# Side-chain replacements in a minibinder against a rubrerythrin domain

The target is a rubrerythrin diiron-binding domain-containing protein from a Bacillota bacterium.

Target sequence: MSQWHDYFKELAHKILGYITDETVASLYYQQLAILAPSREDREILAQLATDEARHAANFREVYRQITGQEARRSPTSPPKNLSYQQAIRQRILAESNDFMKYGDDFLTAPDMYLRSLFYKTGASEAQHGMSLSLLLCKPQENLRESKK

Starting binder sequence: MNFFDLSIEEKKKLAKYLFRELKRVQRVIRRKYKKTKNPAQKEIYKHMDDQLSFILSLASDSISNSRFEELYFNLIFLFQAFIKFIKKELAKFI

This is the structural model for those sequences.
Amino acid sequence: MSQWHDYFKELAHKILGYITDETVASLYYQQLAILAPSREDREILAQLATDEARHAANFREVYRQITGQEARRSPTSPPKNLSYQQAIRQRILAESNDFMKYGDDFLTAPDMYLRSLFYKTGASEAQHGMSLSLLLCKPQENLRESKK
Amino acid sequence: MNFFDLSIEEKKKLAKYLFRELKRVQRVIRRKYKKTKNPAQKEIYKHMDDQLSFILSLASDSISNSRFEELYFNLIFLFQAFIKFIKKELAKFI
């Protein structure tokens, strides 16, 4: 049994978890977009939801290529009830963790297809963290105008 | 050490350190970009360079802006994670 046979067996199990994680993240960003305090925030969060859905789709394709089977639809739960700002802060930390996680997969990947996929997915998560950080740094128009 | 317990002055010192580290790793990435022949790997280095330029812009704004603490809180984990990730990739080729 080659070292790469064991690598791909372990990767297939990990990818199922990644599909679930990315799907839940997409749904969470959709919910946050509904709660967003401005059109600009909503549009940014909707884009993040689209990106996470694309990551899940890419991982489903990797799973199919490794196993010859379609990944089963994972049960998904909505995220816990947090305030908008608390949820954004939680997502910043989660995206940073995902950047490191996919970065480790990039470092150990055996070919350029997987290296490219893991790098681009991890880089997308880092961009999400930066976009979310900028949302928290913008003054709210109503609060600024009210002079508090 | 818990980052959120740092004083404002300690946070400023950490931000200056991270800014210098980001610039250092960008120079190495640009050197690797020039030397790399594989097109897919070359594209990865180009993308890393673009992200470092964006991060350096945010870090520069953090150092010179009175909103430094809030921006710094939100970005520090990403800066550290990004630097650590890039250093691991660079170590394979140094």

Every structure and effect described here comes from computational prediction, and no binding has been measured.

## 1. Met48, Leu75 and Lys84

The starting binder, which serves as the template, has no reliable pose on the target and thus no assignable contacts. Were it to take on Met48 to Lys, Leu75 to Lys and Lys84 to Glu, the predicted result would be weaker binding. The variant also lacks a reliable pose, so no structural explanation is available, and the replacements are dropped.

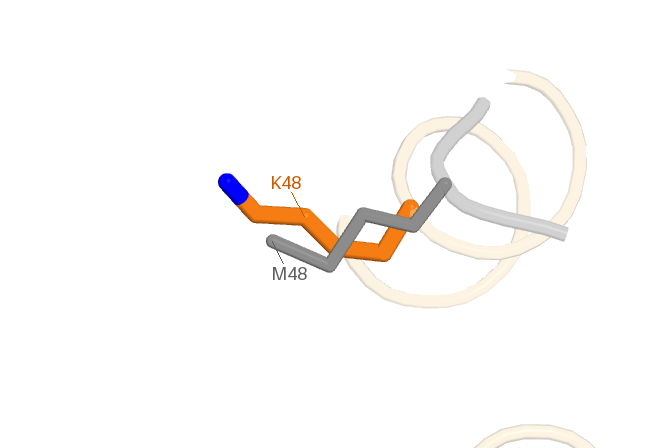
Binder Met48 to Lys, with the old binder laid onto the new pose; close-ups show old side chains in gray, new ones in orange and target residues in blue, though none is near enough to draw here. These views use one predicted model apiece and draw its polar contacts as dashes; the description keeps to bonds found in a majority of the models.

## 2. His47

His47, in the binder's second helix and still without defined contacts, is changed to Asp. Against the target, this variant is predicted to perform better than the template. A credible pose emerges, with Asp47 resting against target Tyr119 and making a backbone hydrogen bond to it. A negative charge may suit the neighborhood of target Lys120, although no salt bridge links the two. This design becomes the template.

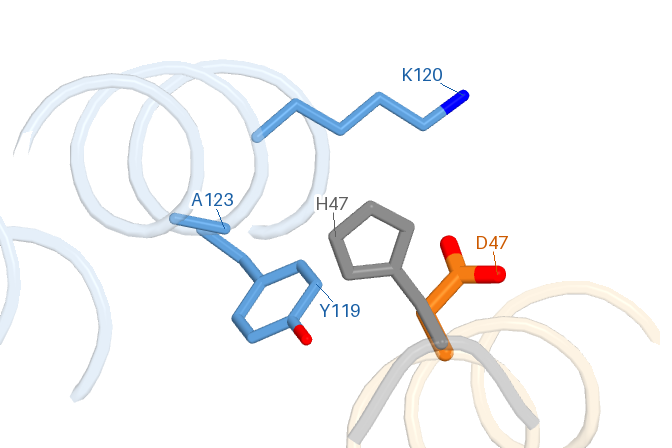
Binder His47 to Asp, with target Tyr119, Lys120 and Ala123.

## 3. Leu71, Asn74 and Phe85

The third helix receives Leu71 to Gln, Asn74 to Asp and Phe85 to Tyr. In the template, Leu71 lies against target Ser133, Leu134 and Cys137, Asn74 hydrogen-bonds to target Arg89, and Phe85 covers target Phe99, Gly103, Phe106 and Tyr119. The combination seems, by prediction, to diminish affinity greatly. No dependable pose remains. Added polarity at two largely nonpolar contacts could be costly, but the three effects cannot be separated here.

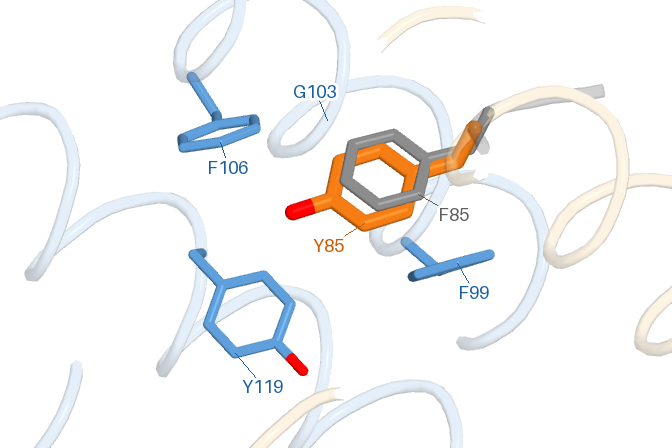
Binder Phe85 to Tyr, with target Phe99, Gly103, Phe106 and Tyr119.

## 4. Met48

Binder Met48 nestles against target Phe106 and Tyr119, with a backbone hydrogen bond to the latter. Judged against the template, Met48 to Ile confers greatly diminished predicted binding, and the pose becomes uncertain. Both residues are hydrophobic, so shape is the likely issue: flexible, unbranched methionine can mold itself to aromatic rings, whereas isoleucine branches next to the backbone.

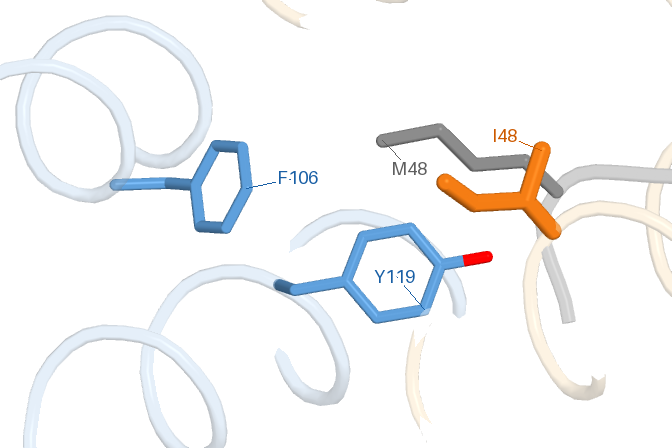
Binder Met48 to Ile, with target Phe106 and Tyr119.

## 5. Gln41, Ile44 and Phe68

This design combines Gln41 to Phe, Ile44 to Gln and Phe68 to Leu. Gln41 hydrogen-bonds to target Arg115, Ile44 meets target Phe106 and Tyr119, and Phe68, in a loop, has no consistent partner. With the template as the baseline, the set sharply lowers predicted affinity. The model no longer places the binder with confidence. Removing a hydrogen-bonding group while putting an amide against aromatic rings is a plausible joint cause.

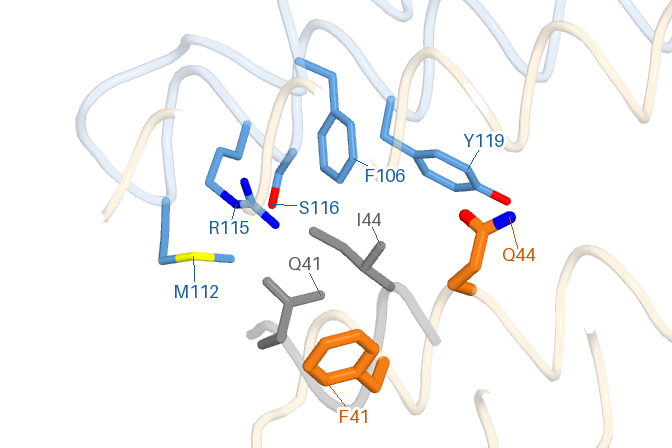
Binder Ile44 to Gln and Gln41 to Phe, laid onto the template's pose, with target Phe106, Met112, Arg115 and Tyr119.

## 6. Ala81

Ala81, in the binder's third helix, sits against target Phe99 and Met100. Were the binder to take on Ala81 to His, the expected result would be a large loss of binding. The complex loses its defined arrangement, probably because a polar ring cannot fit where a methyl group allows close approach.

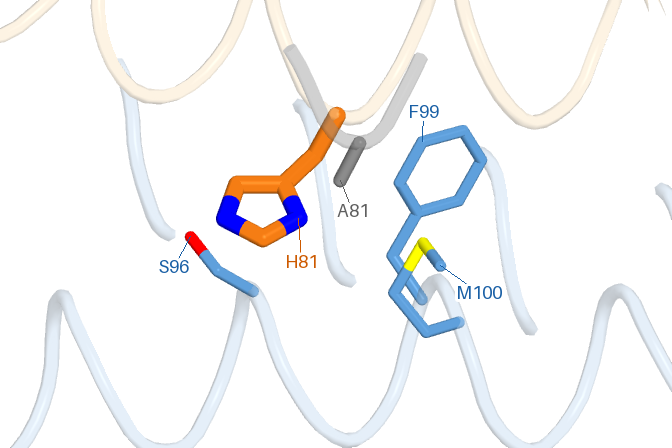
Binder Ala81 to His, with target Ser96, Phe99 and Met100.

## 7. Leu71, Lys88 and Lys92

The replacements are Leu71 to Lys, Lys88 to Tyr and Lys92 to Arg. Leu71 contacts target Ser133, Leu134 and Cys137. Lys88 forms a salt bridge with target Asp104 and touches target Leu107, whose backbone hydrogen-bonds to Lys92; the latter also lies near the like-charged target Arg115.

The variant is predicted to perform far worse than the template, and it has no reliable pose. Charging a hydrophobic contact and removing a salt bridge could both contribute.

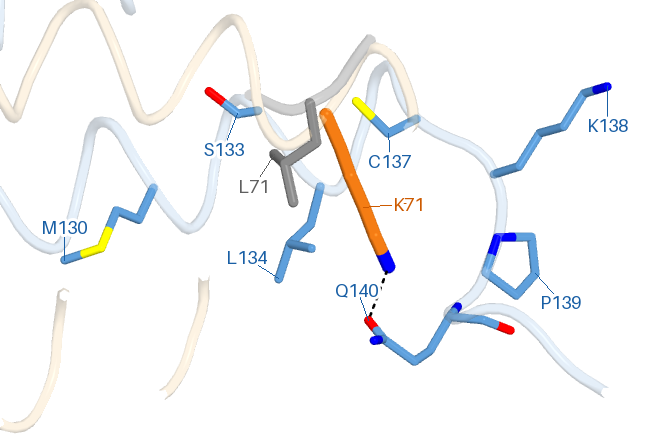
Binder Leu71 to Lys, with target Met130, Ser133, Leu134 and Cys137.

## 8. Glu43, Asp47 and Phe82

Glu43 to Asp, Asp47 to Glu and Phe82 to Ala are made together. Glu43 pairs with target Lys120, Asp47 adjoins target Tyr119, and Phe82 leans on target Phe99. In the model, these replacements seem to diminish affinity, leaving the pose unresolved. Charge is conserved, so altered reach of the acids, lost nonpolar surface, or both may be responsible.

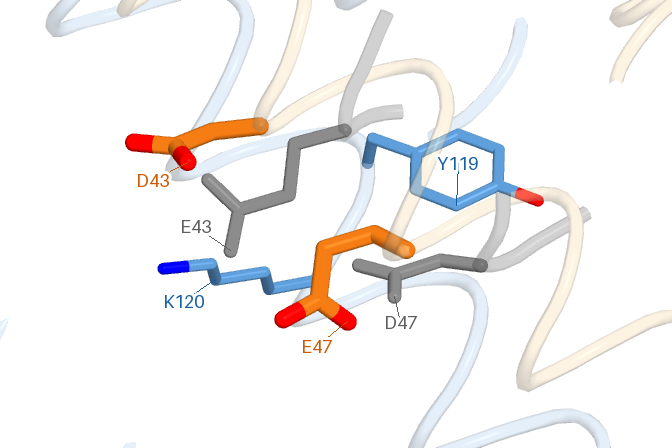
Binder Asp47 to Glu and Glu43 to Asp, with target Tyr119 and Lys120.

## 9. Asn74

Asn74 to Asp is now made alone, at the binder residue that hydrogen-bonds to target Arg89. Judged against the template, it confers much weaker predicted binding. Although a salt bridge might have been anticipated, no trustworthy pose forms. The contacts do not explain this, though the site may need the neutral amide's ability to donate hydrogen bonds. This replacement could by itself account for the loss in design 3.

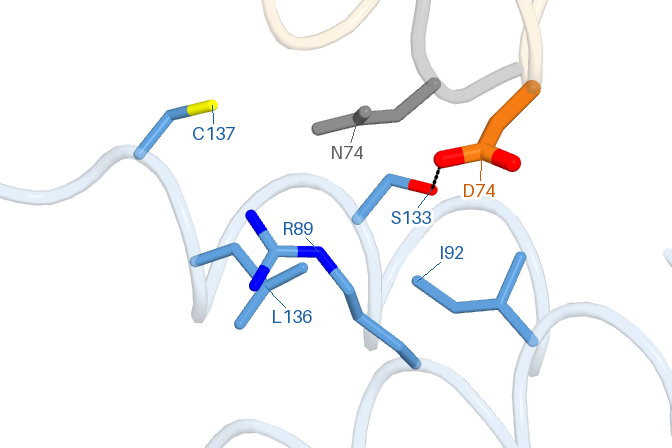
Binder Asn74 to Asp, with target Arg89, Ile92 and Ser133.

## 10. Leu58, Leu78 and Glu89

This design carries Leu58 to Arg, Leu78 to Glu and Glu89 to Leu. Both leucines contact target Met130, and Leu78 also reaches target Phe99 and Ala126. Glu89 touches target Phe106 and Leu107 and forms a salt bridge with target Arg115.

Relative to the template, the set steeply lowers computed affinity, and the binder's placement becomes doubtful. Two charges introduced at nonpolar contacts and one ion pair removed are all plausible liabilities.

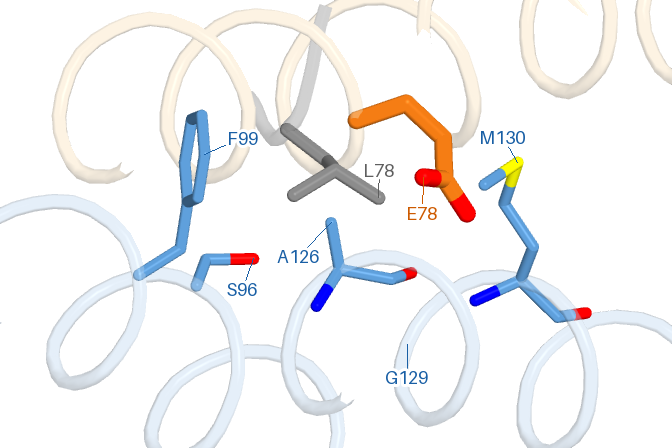
Binder Leu78 to Glu, laid onto the template's pose, with target Phe99, Ala126 and Met130.

## 11. Leu75

Binder Leu75 rests on target Met130 and Ser133. Were the binder to take on Leu75 to Glu, the predicted result would be a severe loss of binding. No convincing pose survives. A carboxylate pressed against methionine would give up water without gaining a countercharge, which suggests a need for a nonpolar side chain. Design 1, with lysine here, is consistent with that reading.

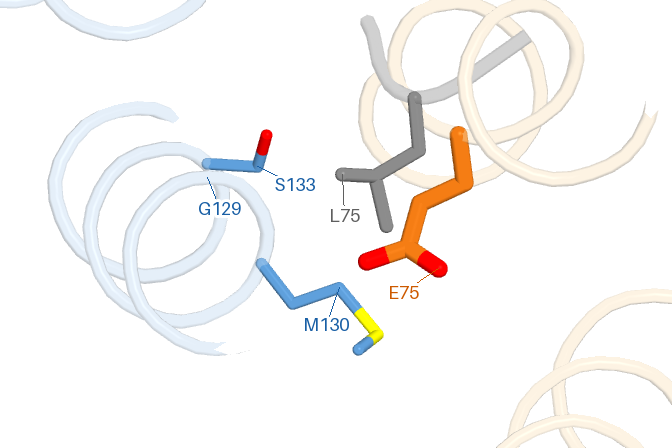
Binder Leu75 to Glu, with target Gly129, Met130 and Ser133.

## 12. Phe73, Phe82 and Phe85

The third helix receives Phe73 to Leu, Phe82 to Gln and Phe85 to Ile. Phe73 makes no lasting target contact, Phe82 touches target Phe99, and Phe85 spans target Phe99, Gly103, Phe106 and Tyr119. The variant is predicted to perform far better than the template.

Leu73 stays clear of the target and Gln82 retains target Phe99, while Ile85 trades target Tyr119 for Met100 and keeps its other partners. Elsewhere, binder Ile44 shifts from target Tyr119 to Met112, Gln51 gains target Ala123, and Phe68 reaches target Cys137. The backbone hydrogen bonds from binder Asp47 and Met48 to target Tyr119 disappear. Smaller side chains may let the helices settle more snugly, but no single replacement can be credited. All three enter the template.

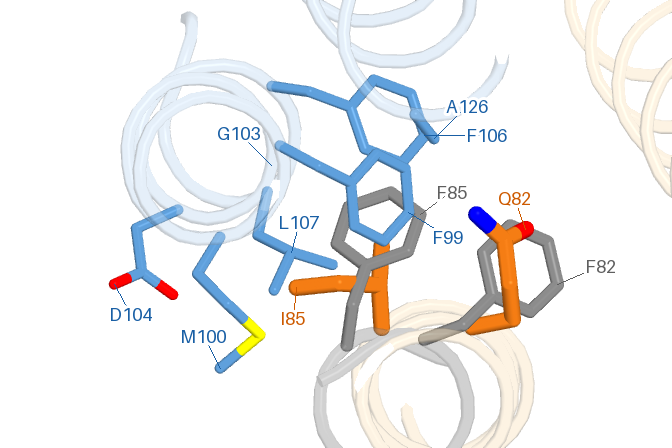
Binder Phe85 to Ile and Phe82 to Gln, with target Phe99, Met100, Gly103 and Phe106.

## 13. Ala40

Ala40, in the binder's second helix, touches target Met112. Ala40 to Glu seems to leave predicted affinity essentially intact. Glutamate keeps the contact, perhaps because its charged tip can remain in water. The template retains alanine.

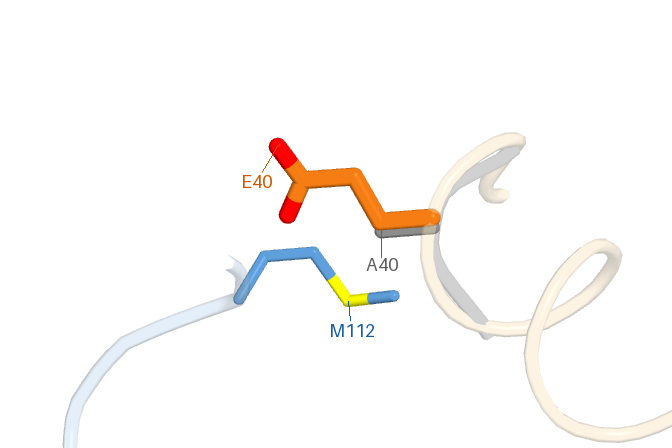
Binder Ala40 to Glu, with target Met112.

## 14. Glu70, Gln82 and Lys88

The replacements are Glu70 to Asn, Gln82 to Asn and Lys88 to Leu. Glu70 lies along target Arg89 in a salt bridge, Gln82 contacts target Phe99, and Lys88 contacts target Leu107. Judged against the template, the combination confers diminished binding in the model.

Asn70 only grazes target Arg89, while Asn82 and Leu88 keep their partners. Binder Phe77 gains target Ser96 and Met100, and Asn74 loses its packing against target Ser133. The missing salt bridge is a likely contributor, though it is not tested alone.

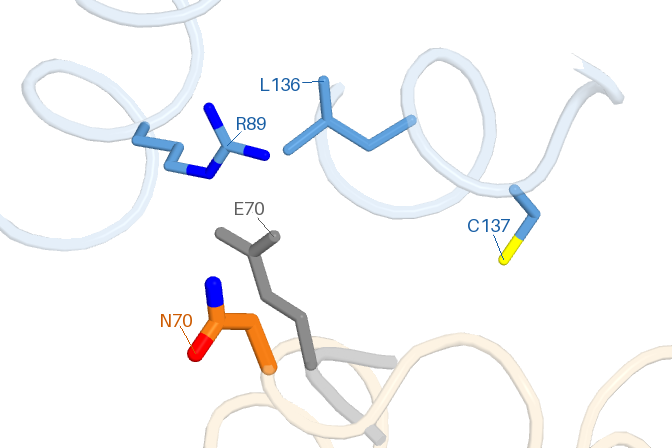
Binder Glu70 to Asn, with target Arg89, Leu136 and Cys137.

## 15. Gln82

Binder Gln82 lies against target Phe99. With the template as the baseline, Gln82 to Val lowers expected affinity.

Valine still touches target Phe99, but other contacts shift. Binder Gln51 exchanges hydrogen bonds to target Gln127 and the Ala123 backbone for one to target Tyr119. Binder Leu58 loses target Leu134, while Phe54 gains target Met130 and Phe77 gains target Ser96. The short, branched side chain may seat the helices less favorably, so glutamine stays.

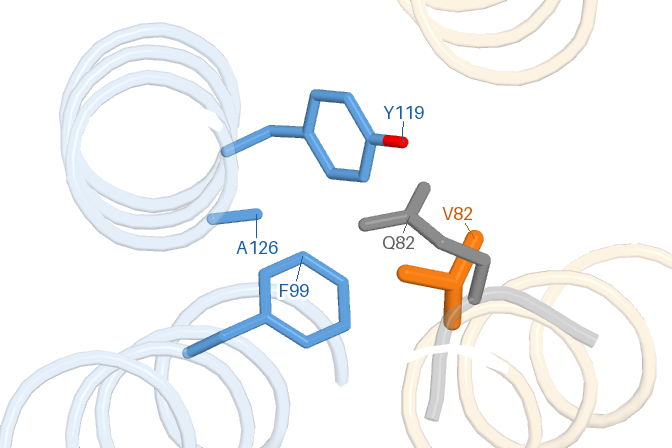
Binder Gln82 to Val, with target Phe99, Tyr119 and Ala126.

## 16. Ala40

Binder Ala40 has target Met112 as its only partner. Were the binder to take on Ala40 to Phe, the predicted result would be little change in binding. The ring finds the same methionine and nothing more. With small, acidic and aromatic residues all accommodated, this position probably lies at an open edge. Alanine is kept.

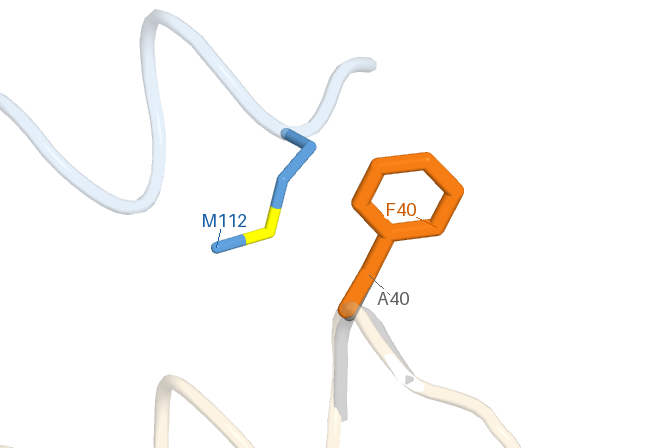
Binder Ala40 to Phe, with target Met112.

## 17. Glu89

Binder Glu89 touches target Phe106 and pairs with target Arg115. The Glu89 to Asp variant is predicted to perform on par with the template. Aspartate preserves both interactions, presumably because the flexible arginine can meet a shorter acid. Binder Gln51 gains packing against target Gln127, and Ile44 loses target Met112. The template is unchanged.

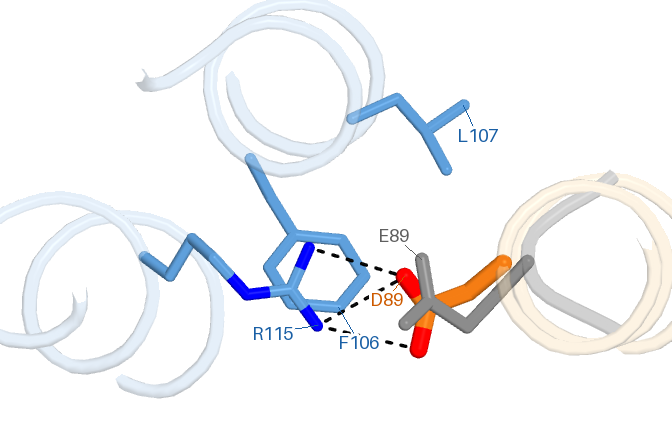
Binder Glu89 to Asp, with target Phe106, Leu107 and Arg115.

## 18. Leu75, Lys84 and Lys92

This design combines Leu75 to Tyr, Lys84 to Tyr and Lys92 to Tyr. Leu75 contacts target Met130 and Lys84 target Met100. Lys92, near target Arg115, lies against target Leu107 and hydrogen-bonds to its backbone. Together the replacements seem to diminish computed affinity markedly.

Tyr75 and Tyr84 keep their methionine partners, but Tyr92 has no stable contact. Binder Gln82 gains a hydrogen bond to target Tyr119, while Gln41 loses its bond to target Arg115, Phe68 leaves target Cys137, and Glu70 stops packing against target Arg89. The bulky rings may collectively unsettle both ends of the interface, and none is adopted.

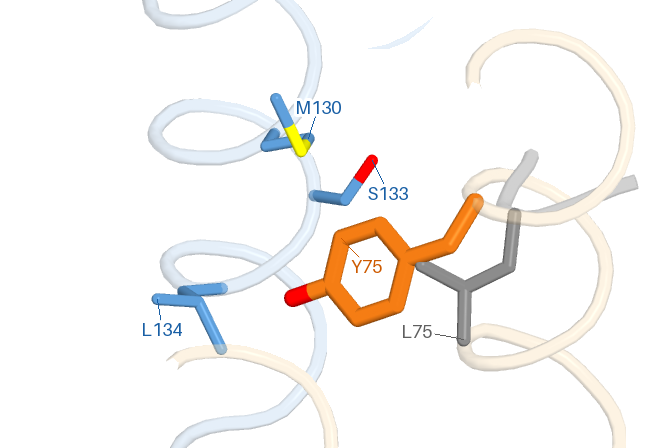
Binder Leu75 to Tyr, with target Met130, Ser133 and Leu134.

## What the predictions favor

Design 12 is the best overall, with a confidently modelled interface and far stronger predicted binding than the starting binder. It carries His47 to Asp, Phe73 to Leu, Phe82 to Gln and Phe85 to Ile.

Final binder sequence: MNFFDLSIEEKKKLAKYLFRELKRVQRVIRRKYKKTKNPAQKEIYKDMDDQLSFILSLASDSISNSRFEELYLNLIFLFQAQIKIIKKELAKFI

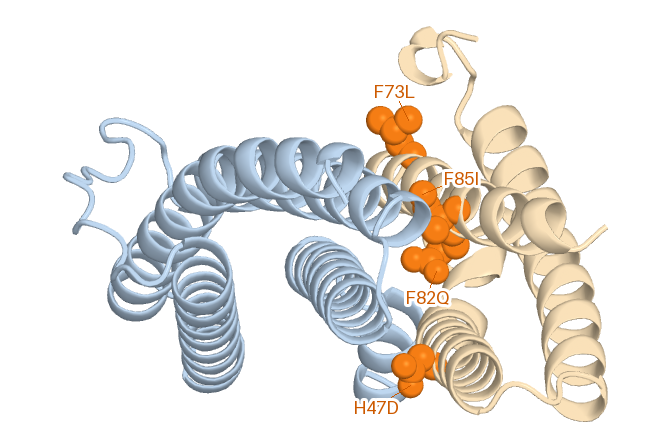
The final complex, with the target in pale blue, the binder in pale orange and side chains that differ from the start as orange spheres.

The predictions favor a closely fitted, largely aliphatic surface on the binder's second and third helices. Binder Ile44 and the flexible Met48 meet target Phe106, the small Ala81 and Ile85 cover target Phe99 and Met100, and leucines 58, 71, 75 and 78 line the target surface from Ala126 to Cys137. Single replacements support the choices at 48, 75 and 81, while the others rest on contacts and combined changes.

Polar residues complete the fit. The models prefer Asp to His at binder position 47, beside target Tyr119, and Gln to Val at 82. Neutral Asn74 ends up hydrogen-bonded to target Ser133, Gln41 to target Arg115, and Gln51 to target Ala123 and Gln127. Binder Glu70 pairs with target Arg89, either acid at binder position 89 serves target Arg115, and binder Lys92 reaches the backbone of target Leu107. Binder position 40 is permissive.

The predictions disfavor charge at binder positions 74 and 75, branching near the backbone at 48, a ring such as histidine at 81, and tyrosines introduced together at 75, 84 and 92.